# Side-chain swaps in a minibinder against ribonuclease VapC

The target is the bacterial ribonuclease VapC.

Target sequence: MTIFVDTGAWYGVADTSDRHHAAASRFYLAEAAPGRFVTSDLVMAEAWTLIASHLGRPAAVRFWETLRDARIPVLPVEATDIEAAWHIAQGFPDQDFSFTDCTSFALMERLGVTEAFAFDRHFLVYRYGANRQRAFRRRPS

Starting binder sequence: MSEEERPKYDPLLIGMVFTIRDEDGDRFRVVFYRSNDGPAVALSLLDEDDEVTDFFEIPVDTDDRDELERLALEGIREWKRRQ

Co-folded model of the target and the binder:
Amino acid sequence: MTIFVDTGAWYGVADTSDRHHAAASRFYLAEAAPGRFVTSDLVMAEAWTLIASHLGRPAAVRFWETLRDARIPVLPVEATDIEAAWHIAQGFPDQDFSFTDCTSFALMERLGVTEAFAFDRHFLVYRYGANRQRAFRRRPS
Amino acid sequence: MSEEERPKYDPLLIGMVFTIRDEDGDRFRVVFYRSNDGPAVALSLLDEDDEVTDFFEIPVDTDDRDELERLALEGIREWKRRQ
């Protein structure tokens, strides 16, 4: 089953001082299998920027190399995803979903990916489908 | 080496992923990787739906596929003995 990887998960794997590092690295290693993980270009950009800011540019370049070497698909956020993300943001005015969060939710819905490797509570709060009865499964649980 | 002396970035460079079956017929996913702590294998016990039900790691000093399978099987026996 395919799992969408969020920025906080990439950061948690990368930064040994992150509070989620132990859980993130364990999950990443335990679930490693061909075709298991996907991410988006916006998540990749956000993760790279965060790693560069906190750990330095060489670490961010190594993160980029890691994604290439592991052949983890970096999926493009399409114009239709951005349009859907707008409607997601409008539908949850009391939540502070980031632009990236909204595009991730839209992309996951379009592709039928129901599981996320993430630590952000937004992946627990978001609801979709008829009468907002569907939720993503946030991993690790 | 103290935690203050360790690099803050750990790439967790995955080199190999394969599945083995131990002497009890249990299936394990073996992930050979390198980290700041050196080469290791991560071993994930799989149920019939390929869901991970247990997990442990052992350090290794080789990247040879045949040796990794042998070490993984030895590690599984030792891990089961401690359960």
């Amino acid at each position: 089953m395919t799992i969408f990887v969020d920025t906080g998960a990439w950061y948690g794997v990368a930064d040994t001082s992150d509070r989620h590092h132990a859980a993130a690295s364990r999950f990443y290693l335990a679930e490693a299998a061909p075709g298991r993980f996907v991410t988006s270009d916006l998540v990749m950009a956000e993760a790279w920027t965060l790693i560069a800011s906190h750990l330095g540019r060489p670490a961010a370049v190594r993160f980029w190399e890691t994604l290439r070497d592991a052949r983890i698909p970096v999926l493009p956020v399409e114009a239709t995803d951005i349009e859907a993300a707008w409607h997601i943001a409008q539908g949850f005015p009391d939540q502070d979903f980031s632009f990236t969060d909204c595009t991730s939710f839209a992309l996951m819905e379009r592709l039928g990916v129901t599981e996320a490797f993430a630590f952000d509570r937004h992946f627990l709060v978001y609801r979709y489908g008829a009468n907002r009865q569907r939720a993503f499964r946030r991993r690790p649980s | 080496m103290s935690e203050e002396e360790r690099p803050k970035y750990d790439p967790l460079l995955i080199g190999m992923v394969f599945t083995i079956r131990d002497e009890d017929g249990d299936r394990f996913r073996v992930v050979f990787y390198r980290s700041n702590d050196g080469p290791a294998v991560a071993l994930s016990l799989l149920d019939e739906d390929d869901e991970v039900t247990d997990f442990f790691e052992i350090p290794v000093d080789t990247d040879d596929r045949d040796e990794l399978e042998r070490l993984a099987l030895e590690g599984i026996r030792e891990w089961k003995r401690r359960q």

All structures and binding effects described here are computed predictions, not measurements.

## Candidate 1

Scored against the starting design, our first incumbent: F to D at position 55. Predicted verdict: a large loss.

Binder F55, on the fourth strand, rests against target R26, L29 and A30. With aspartate there, the binder has no reliable modelled placement. A short, charged side chain is probably a poor cover for this largely nonpolar stretch of helix.

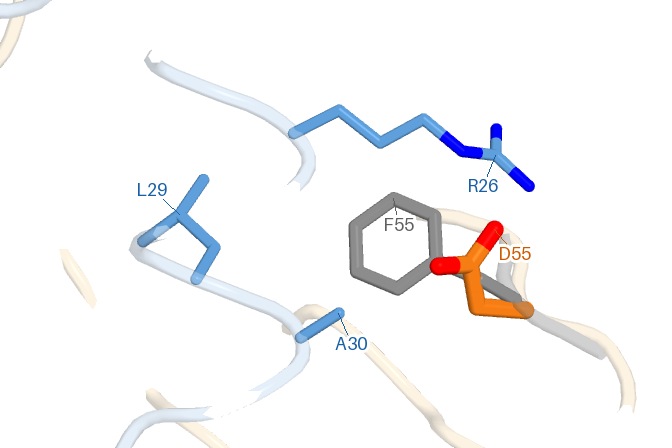
F to D at position 55, overlaid on the incumbent's pose, with the old side chain in gray, the new one in orange and target R26, L29 and A30 in blue. Each close-up shows one of several predicted models, with close polar atoms joined by dashes; the text follows the consensus of the predictions, so the two can differ.

## Candidate 2

With L to Y at position 12 and F to V at position 55, the predicted complex is far looser than the incumbent's.

Binder loop residue L12 nestles among target V13, S25, Y28 and L29. Tyrosine may crowd that site, while valine may cover too little of the helix beneath binder position 55. No convincing pose emerges, and the blame cannot be divided between the swaps.

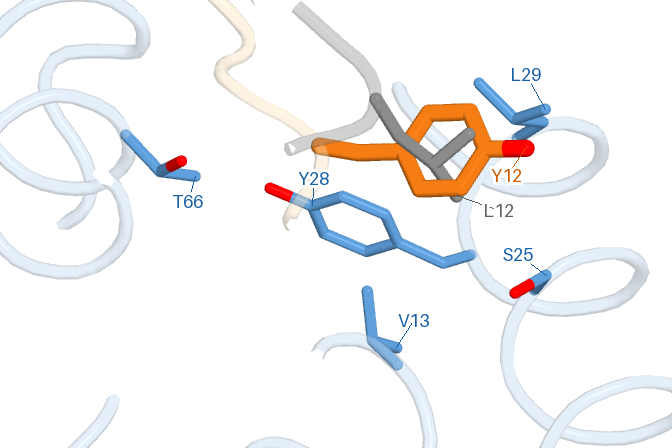
L to Y at position 12, with target V13, S25, Y28, L29 and T66.

## Candidate 3

The predicted outcome of F to I at position 55 is a large loss of binding.

Isoleucine is hydrophobic like phenylalanine, yet the binder no longer docks reliably. This suggests that target R26, L29 and A30 need the reach or flat face of the ring, which a shorter, branched side chain cannot supply.

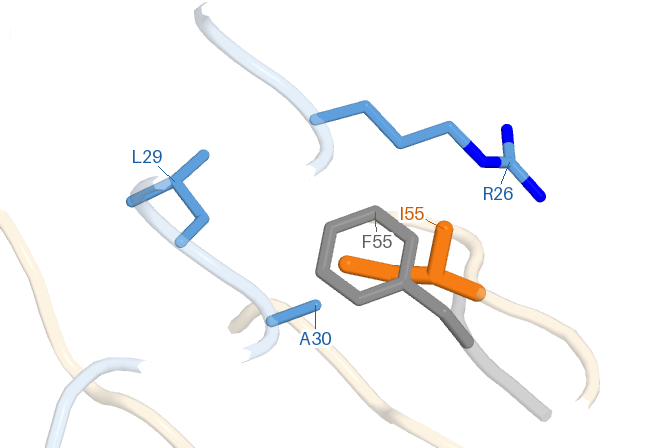
F to I at position 55, beside target R26, L29 and A30.

## Candidate 4

Scored: Y to G at position 33. Predicted verdict: a large loss.

Binder Y33, on the second strand, leans on target L29, and the glycine version has no dependable pose. Glycine removes the packing surface and also tends to destabilize strands, so both the interface and the fold may suffer.

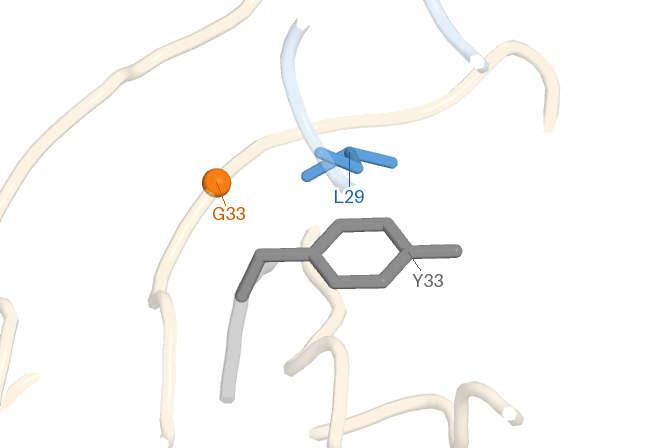
Y to G at position 33, beside target L29.

## Candidate 5

The binder bearing P to F at position 7 and F to M at position 55 is expected to form a looser complex than the incumbent.

Binder loop residue P7 only grazes target T16, whereas F7 makes a backbone hydrogen bond to it. Binder M55 still meets target R26, L29 and A30, and adds a backbone hydrogen bond to R26. These contacts do not explain the loss. Flexible methionine may pack less well than a ring, but neither swap is tested alone.

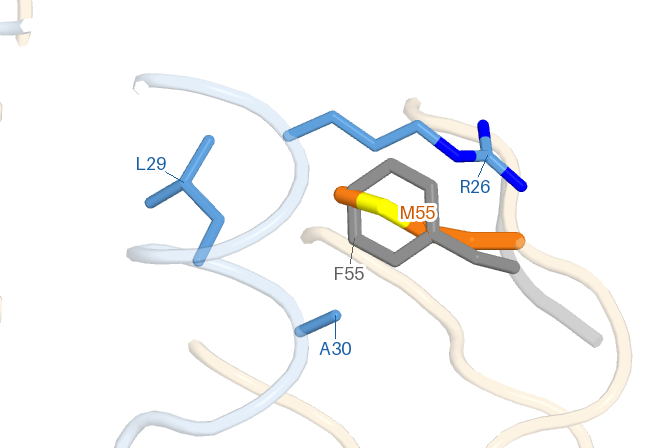
F to M at position 55, with target R26, L29 and A30.

## Candidate 6

The computed outcome of P to V at position 7 with Y to L at position 9 is a large loss of binding.

Binder Y9 reaches from its loop to target A14, L55, A59 and R62, and hydrogen-bonds to the backbone of target F63. The candidate cannot be placed with confidence. Leucine may underfill this pocket, and losing proline may also slacken the loop.

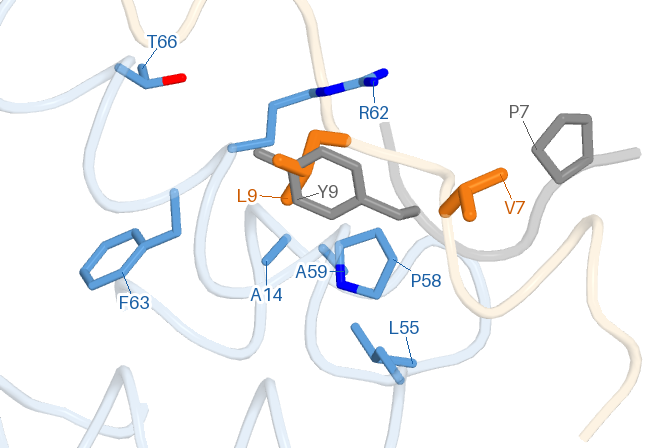
Y to L at position 9 and P to V at position 7, with target residues including A14, L55, A59, R62 and F63.

## Candidate 7

Scored: V to M at position 17 and V to M at position 52. Predicted verdict: a large loss.

Binder V17, on the first strand, brushes target A32 and A33, while binder loop residue V52 sits against target A30. With the methionines, no trustworthy pose is found. Packing over alanines probably leaves little room for longer side chains, though either swap could be responsible.

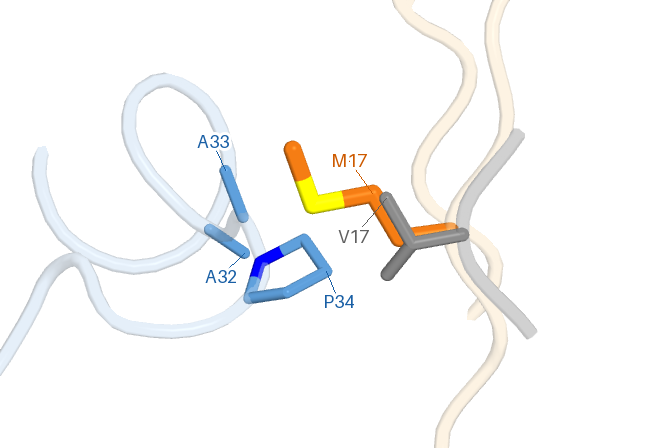
V to M at position 17, overlaid on the incumbent's pose, with target A32, A33 and P34.

## Candidate 8

With Y to F at position 9, the predicted complex is tighter than the incumbent's.

Binder F9 keeps the ring's contacts with target A14, L55, A59 and R62. It gives up the hydrogen bond to target F63 and packs against that residue instead. In this mostly nonpolar pocket, the bond may not have repaid the cost of stripping water from the hydroxyl. This candidate becomes the incumbent.

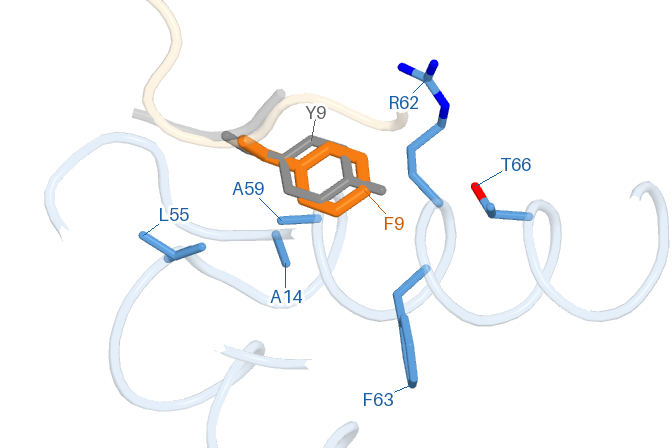
Y to F at position 9, among target A14, L55, A59, R62, F63 and T66.

## Candidate 9

The expected outcome of V to F at position 31 is a large loss of binding.

Binder V31, on the second strand, lies against target A32. Phenylalanine leaves the docking uncertain, plausibly because a bulky ring holds the sheet away from a surface that valine already reaches.

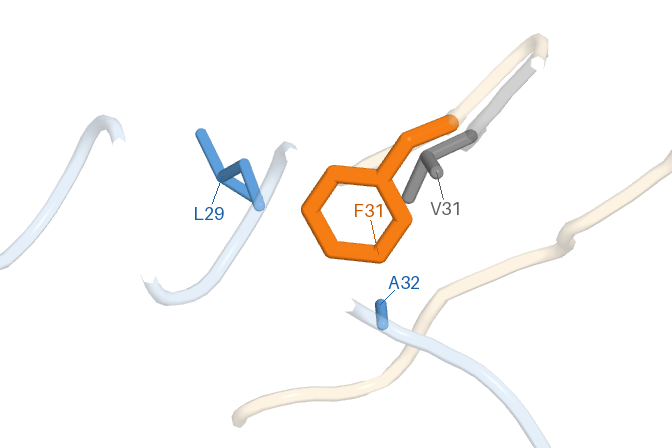
V to F at position 31, overlaid on the incumbent's pose, with target L29 and A32.

## Candidate 10

Scored: K to R at position 8. Predicted verdict: a gain.

Binder loop residue K8 makes backbone hydrogen bonds with target T16 and touches target L55. R8 keeps these, adding a salt bridge to target D15 and packing against target S17. Both side chains are positive, so the advantage probably lies in arginine's longer reach and broad guanidinium group. R8 joins F9 in the incumbent.

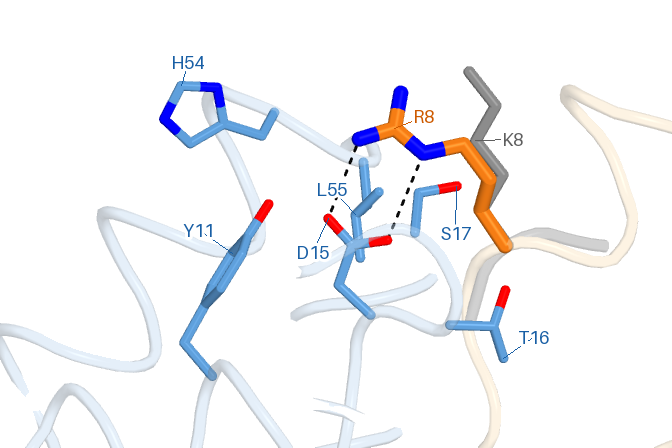
K to R at position 8, with target Y11, D15, T16, S17, H54 and L55.

## Candidate 11

The binder bearing F to V at position 9 is predicted to form a much looser complex than the incumbent.

Valine still meets target L55 and A59 but loses A14, R62 and F63. Its neighbors shift too: binder R8 leaves target S17, binder D10 loses its backbone hydrogen bond with target A14, and binder L12 leaves target V13. A new contact between binder P11 and target R62 does not compensate. The ring appears to seat the whole loop.

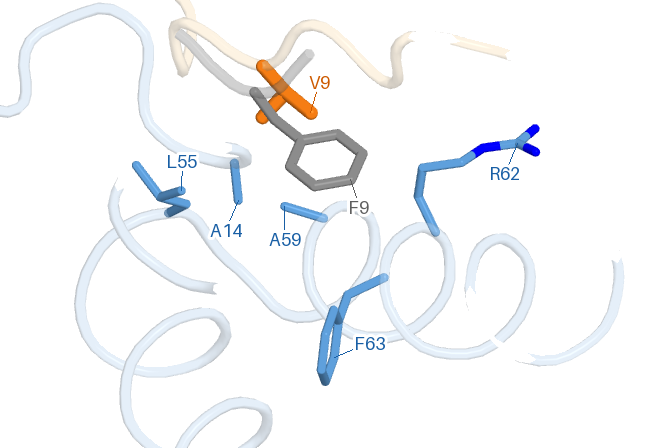
F to V at position 9, among target A14, L55, A59, R62 and F63.

## Candidate 12

The predicted outcome of E to D at position 51 is no real change in binding.

Binder loop residue E51 only skims target R139, and the shorter aspartate has no lasting target contact. That marginal encounter seems to contribute little. The incumbent keeps E51.

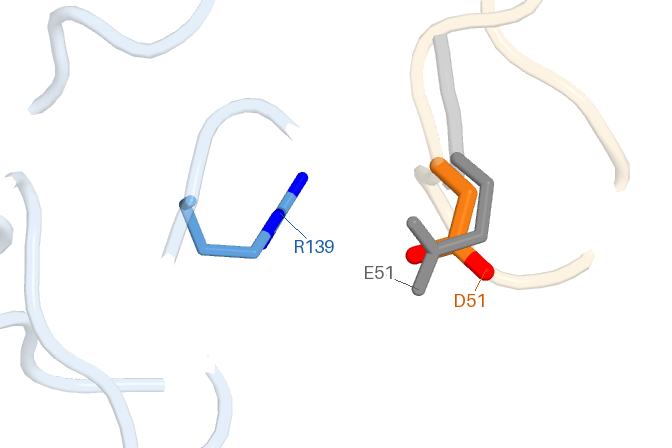
E to D at position 51, near target R139.

## Candidate 13

Scored: R to F at position 8. Predicted verdict: a loss.

Binder F8 preserves the backbone hydrogen bonds with target T16 and the contact with target S17. It loses the salt bridge to target D15 and the packing against target L55, which likely accounts for the decline, since a neutral ring cannot replace a charge pair.

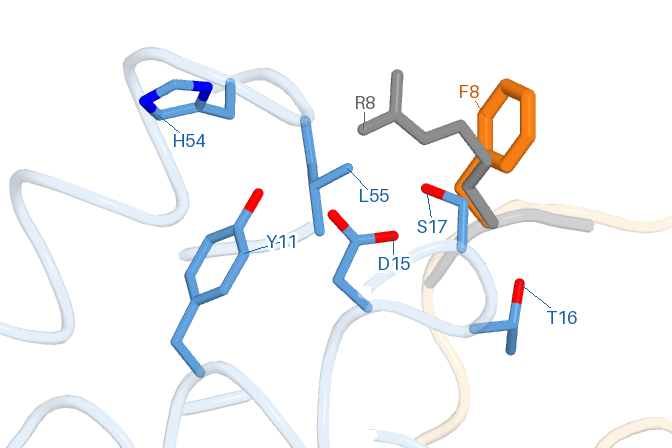
R to F at position 8, with target Y11, D15, T16, S17, H54 and L55.

## Candidate 14

With I to V at position 14, the modelled complex is about as tight as the incumbent's.

On the first strand, binder I14 contacts target Y28, whereas V14 contacts target A32. One small hydrophobic contact apparently stands in for another. The swap is not carried forward.

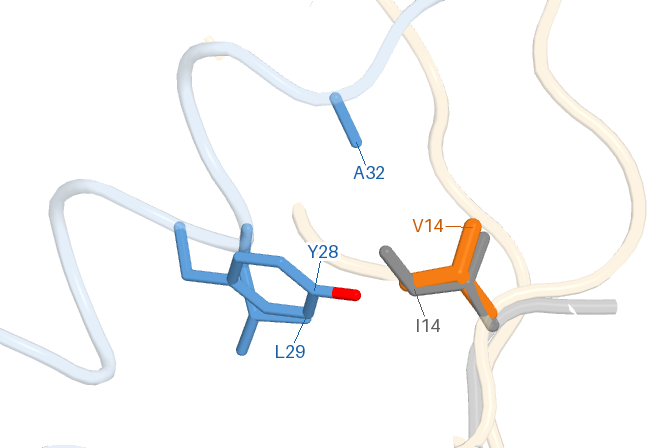
I to V at position 14, with target Y28, L29 and A32.

## Candidate 15

The computed outcome of V to L at position 41 with E to D at position 67 is a gain in binding.

Position 41 lies on the binder's third strand and position 67 in its helix. Neither has a persistent target contact before or after, so contacts do not explain the gain. An adjustment within the binder's fold is possible, but neither swap can take the credit alone. Both enter the incumbent.

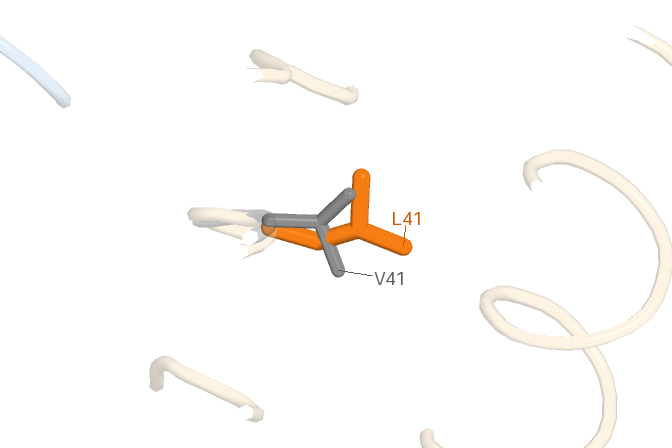
V to L at position 41, with no target residue near enough to draw.

## Candidate 16

Scored: R to L at position 8. Predicted verdict: a large loss.

Binder R8 lies against target D15, S17 and L55 and pairs with the charge of D15. The leucine version yields no credible pose. As with phenylalanine, hydrophobic bulk seems a poor substitute for a long, positive side chain.

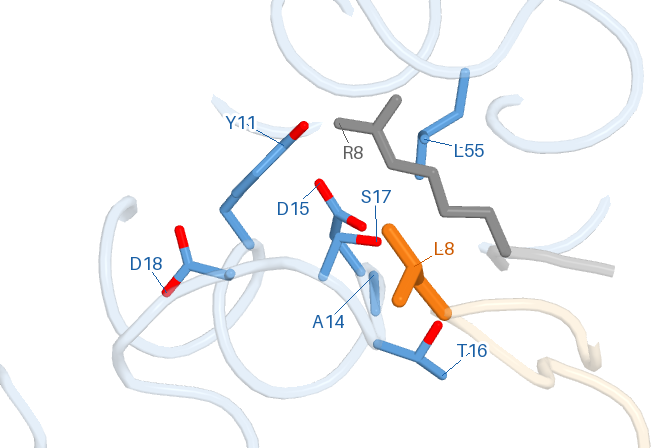
R to L at position 8, overlaid on the incumbent's pose, with target residues including D15, T16, S17 and L55.

## Candidate 17

With R to D at position 8, the complex is expected to be looser than the incumbent's.

Binder D8 retains only the backbone hydrogen bonds with target T16. The salt bridge and packing disappear, and a negative charge probably sits poorly near target D15. Charge cannot be the whole story, however: neutral leucine fares worse, and the contacts do not say why.

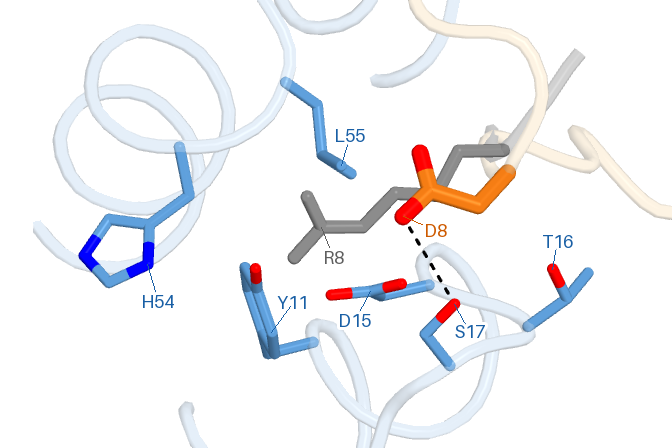
R to D at position 8, with target Y11, D15, T16, S17, H54 and L55.

## Candidate 18

The predicted outcome of A to G at position 42 is no real change in binding.

Binder A42, on the third strand, touches target L29, and glycine does not. Binder V17 and V31 also lose contact with target A32. In exchange, target R26 gains a salt bridge with binder D54 and a backbone hydrogen bond with binder F55. These changes may roughly cancel, and the incumbent keeps A42.

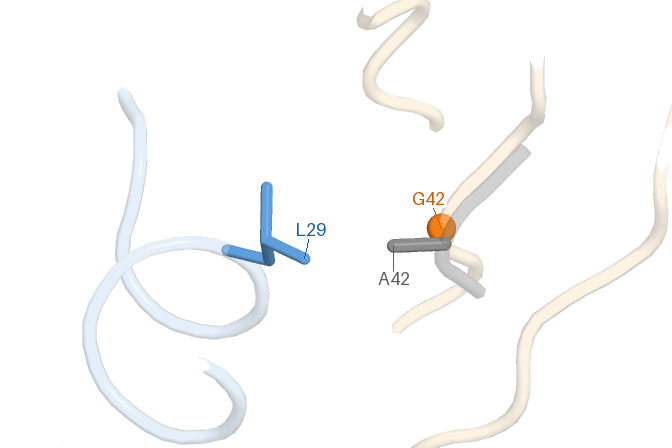
A to G at position 42, beside target L29.

## Candidate 19

Scored: Y to L at position 33. Predicted verdict: a large loss.

Leucine could in principle offer target L29 a hydrophobic partner, as binder Y33 does, yet no reliable pose results. Together with the glycine result, this suggests that tyrosine's size or aromatic shape matters here.

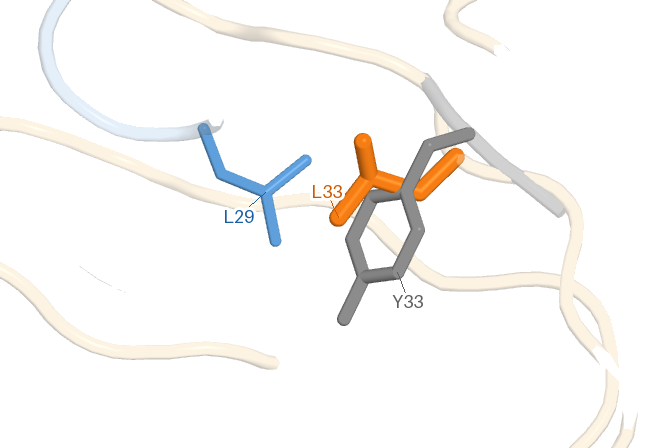
Y to L at position 33, overlaid on the incumbent's pose, beside target L29.

## The best design and what the target wants

The best design is candidate 15, which carries K to R at position 8, Y to F at position 9, V to L at position 41 and E to D at position 67. It is predicted to bind far better than the start, and its interface is modelled with confidence.

Final binder sequence: MSEEERPRFDPLLIGMVFTIRDEDGDRFRVVFYRSNDGPALALSLLDEDDEVTDFFEIPVDTDDRDDLERLALEGIREWKRRQ

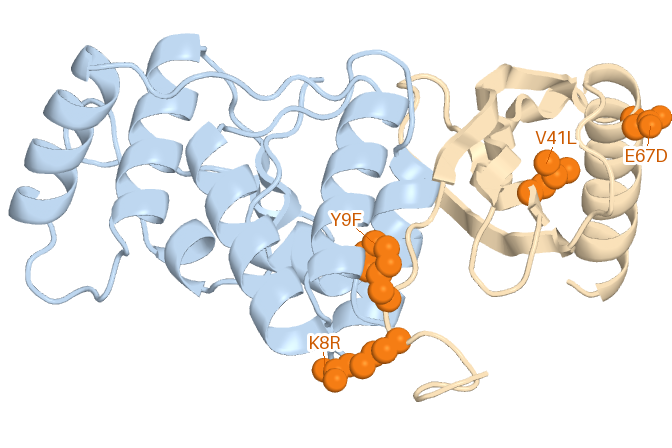
The whole final complex, with the target in pale blue, the binder in pale orange and side chains that differ from the start as orange spheres.

The predictions favor a binder that grips two neighboring areas. In the first, a binder loop makes backbone hydrogen bonds from positions 8 and 10 to target T16 and A14. Arginine is preferred at position 8, where it reaches target D15, and phenylalanine at position 9, where it fills the pocket of target A14, L55, A59, R62 and F63. Binder L12 extends the packing toward target Y28 and L29, though it is never swapped alone.

In the second, the binder's sheet covers the target from R26 to A32. Here the predictions favor aromatic rings at binder positions 33 and 55, tyrosine and phenylalanine respectively, both against target L29. Compact valine is favored opposite the target's alanines at position 31 and, less certainly, at 17 and 52. Away from the interface, binder L41 and D67 are favored as a pair, while positions 14, 42 and 51 each tolerate a slightly smaller residue.

The predictions argue against trading the rings at binder positions 9, 33 and 55 for nonaromatic side chains, even hydrophobic ones, against removing the positive charge at position 8, and against adding bulk where the sheet already meets the target's alanines.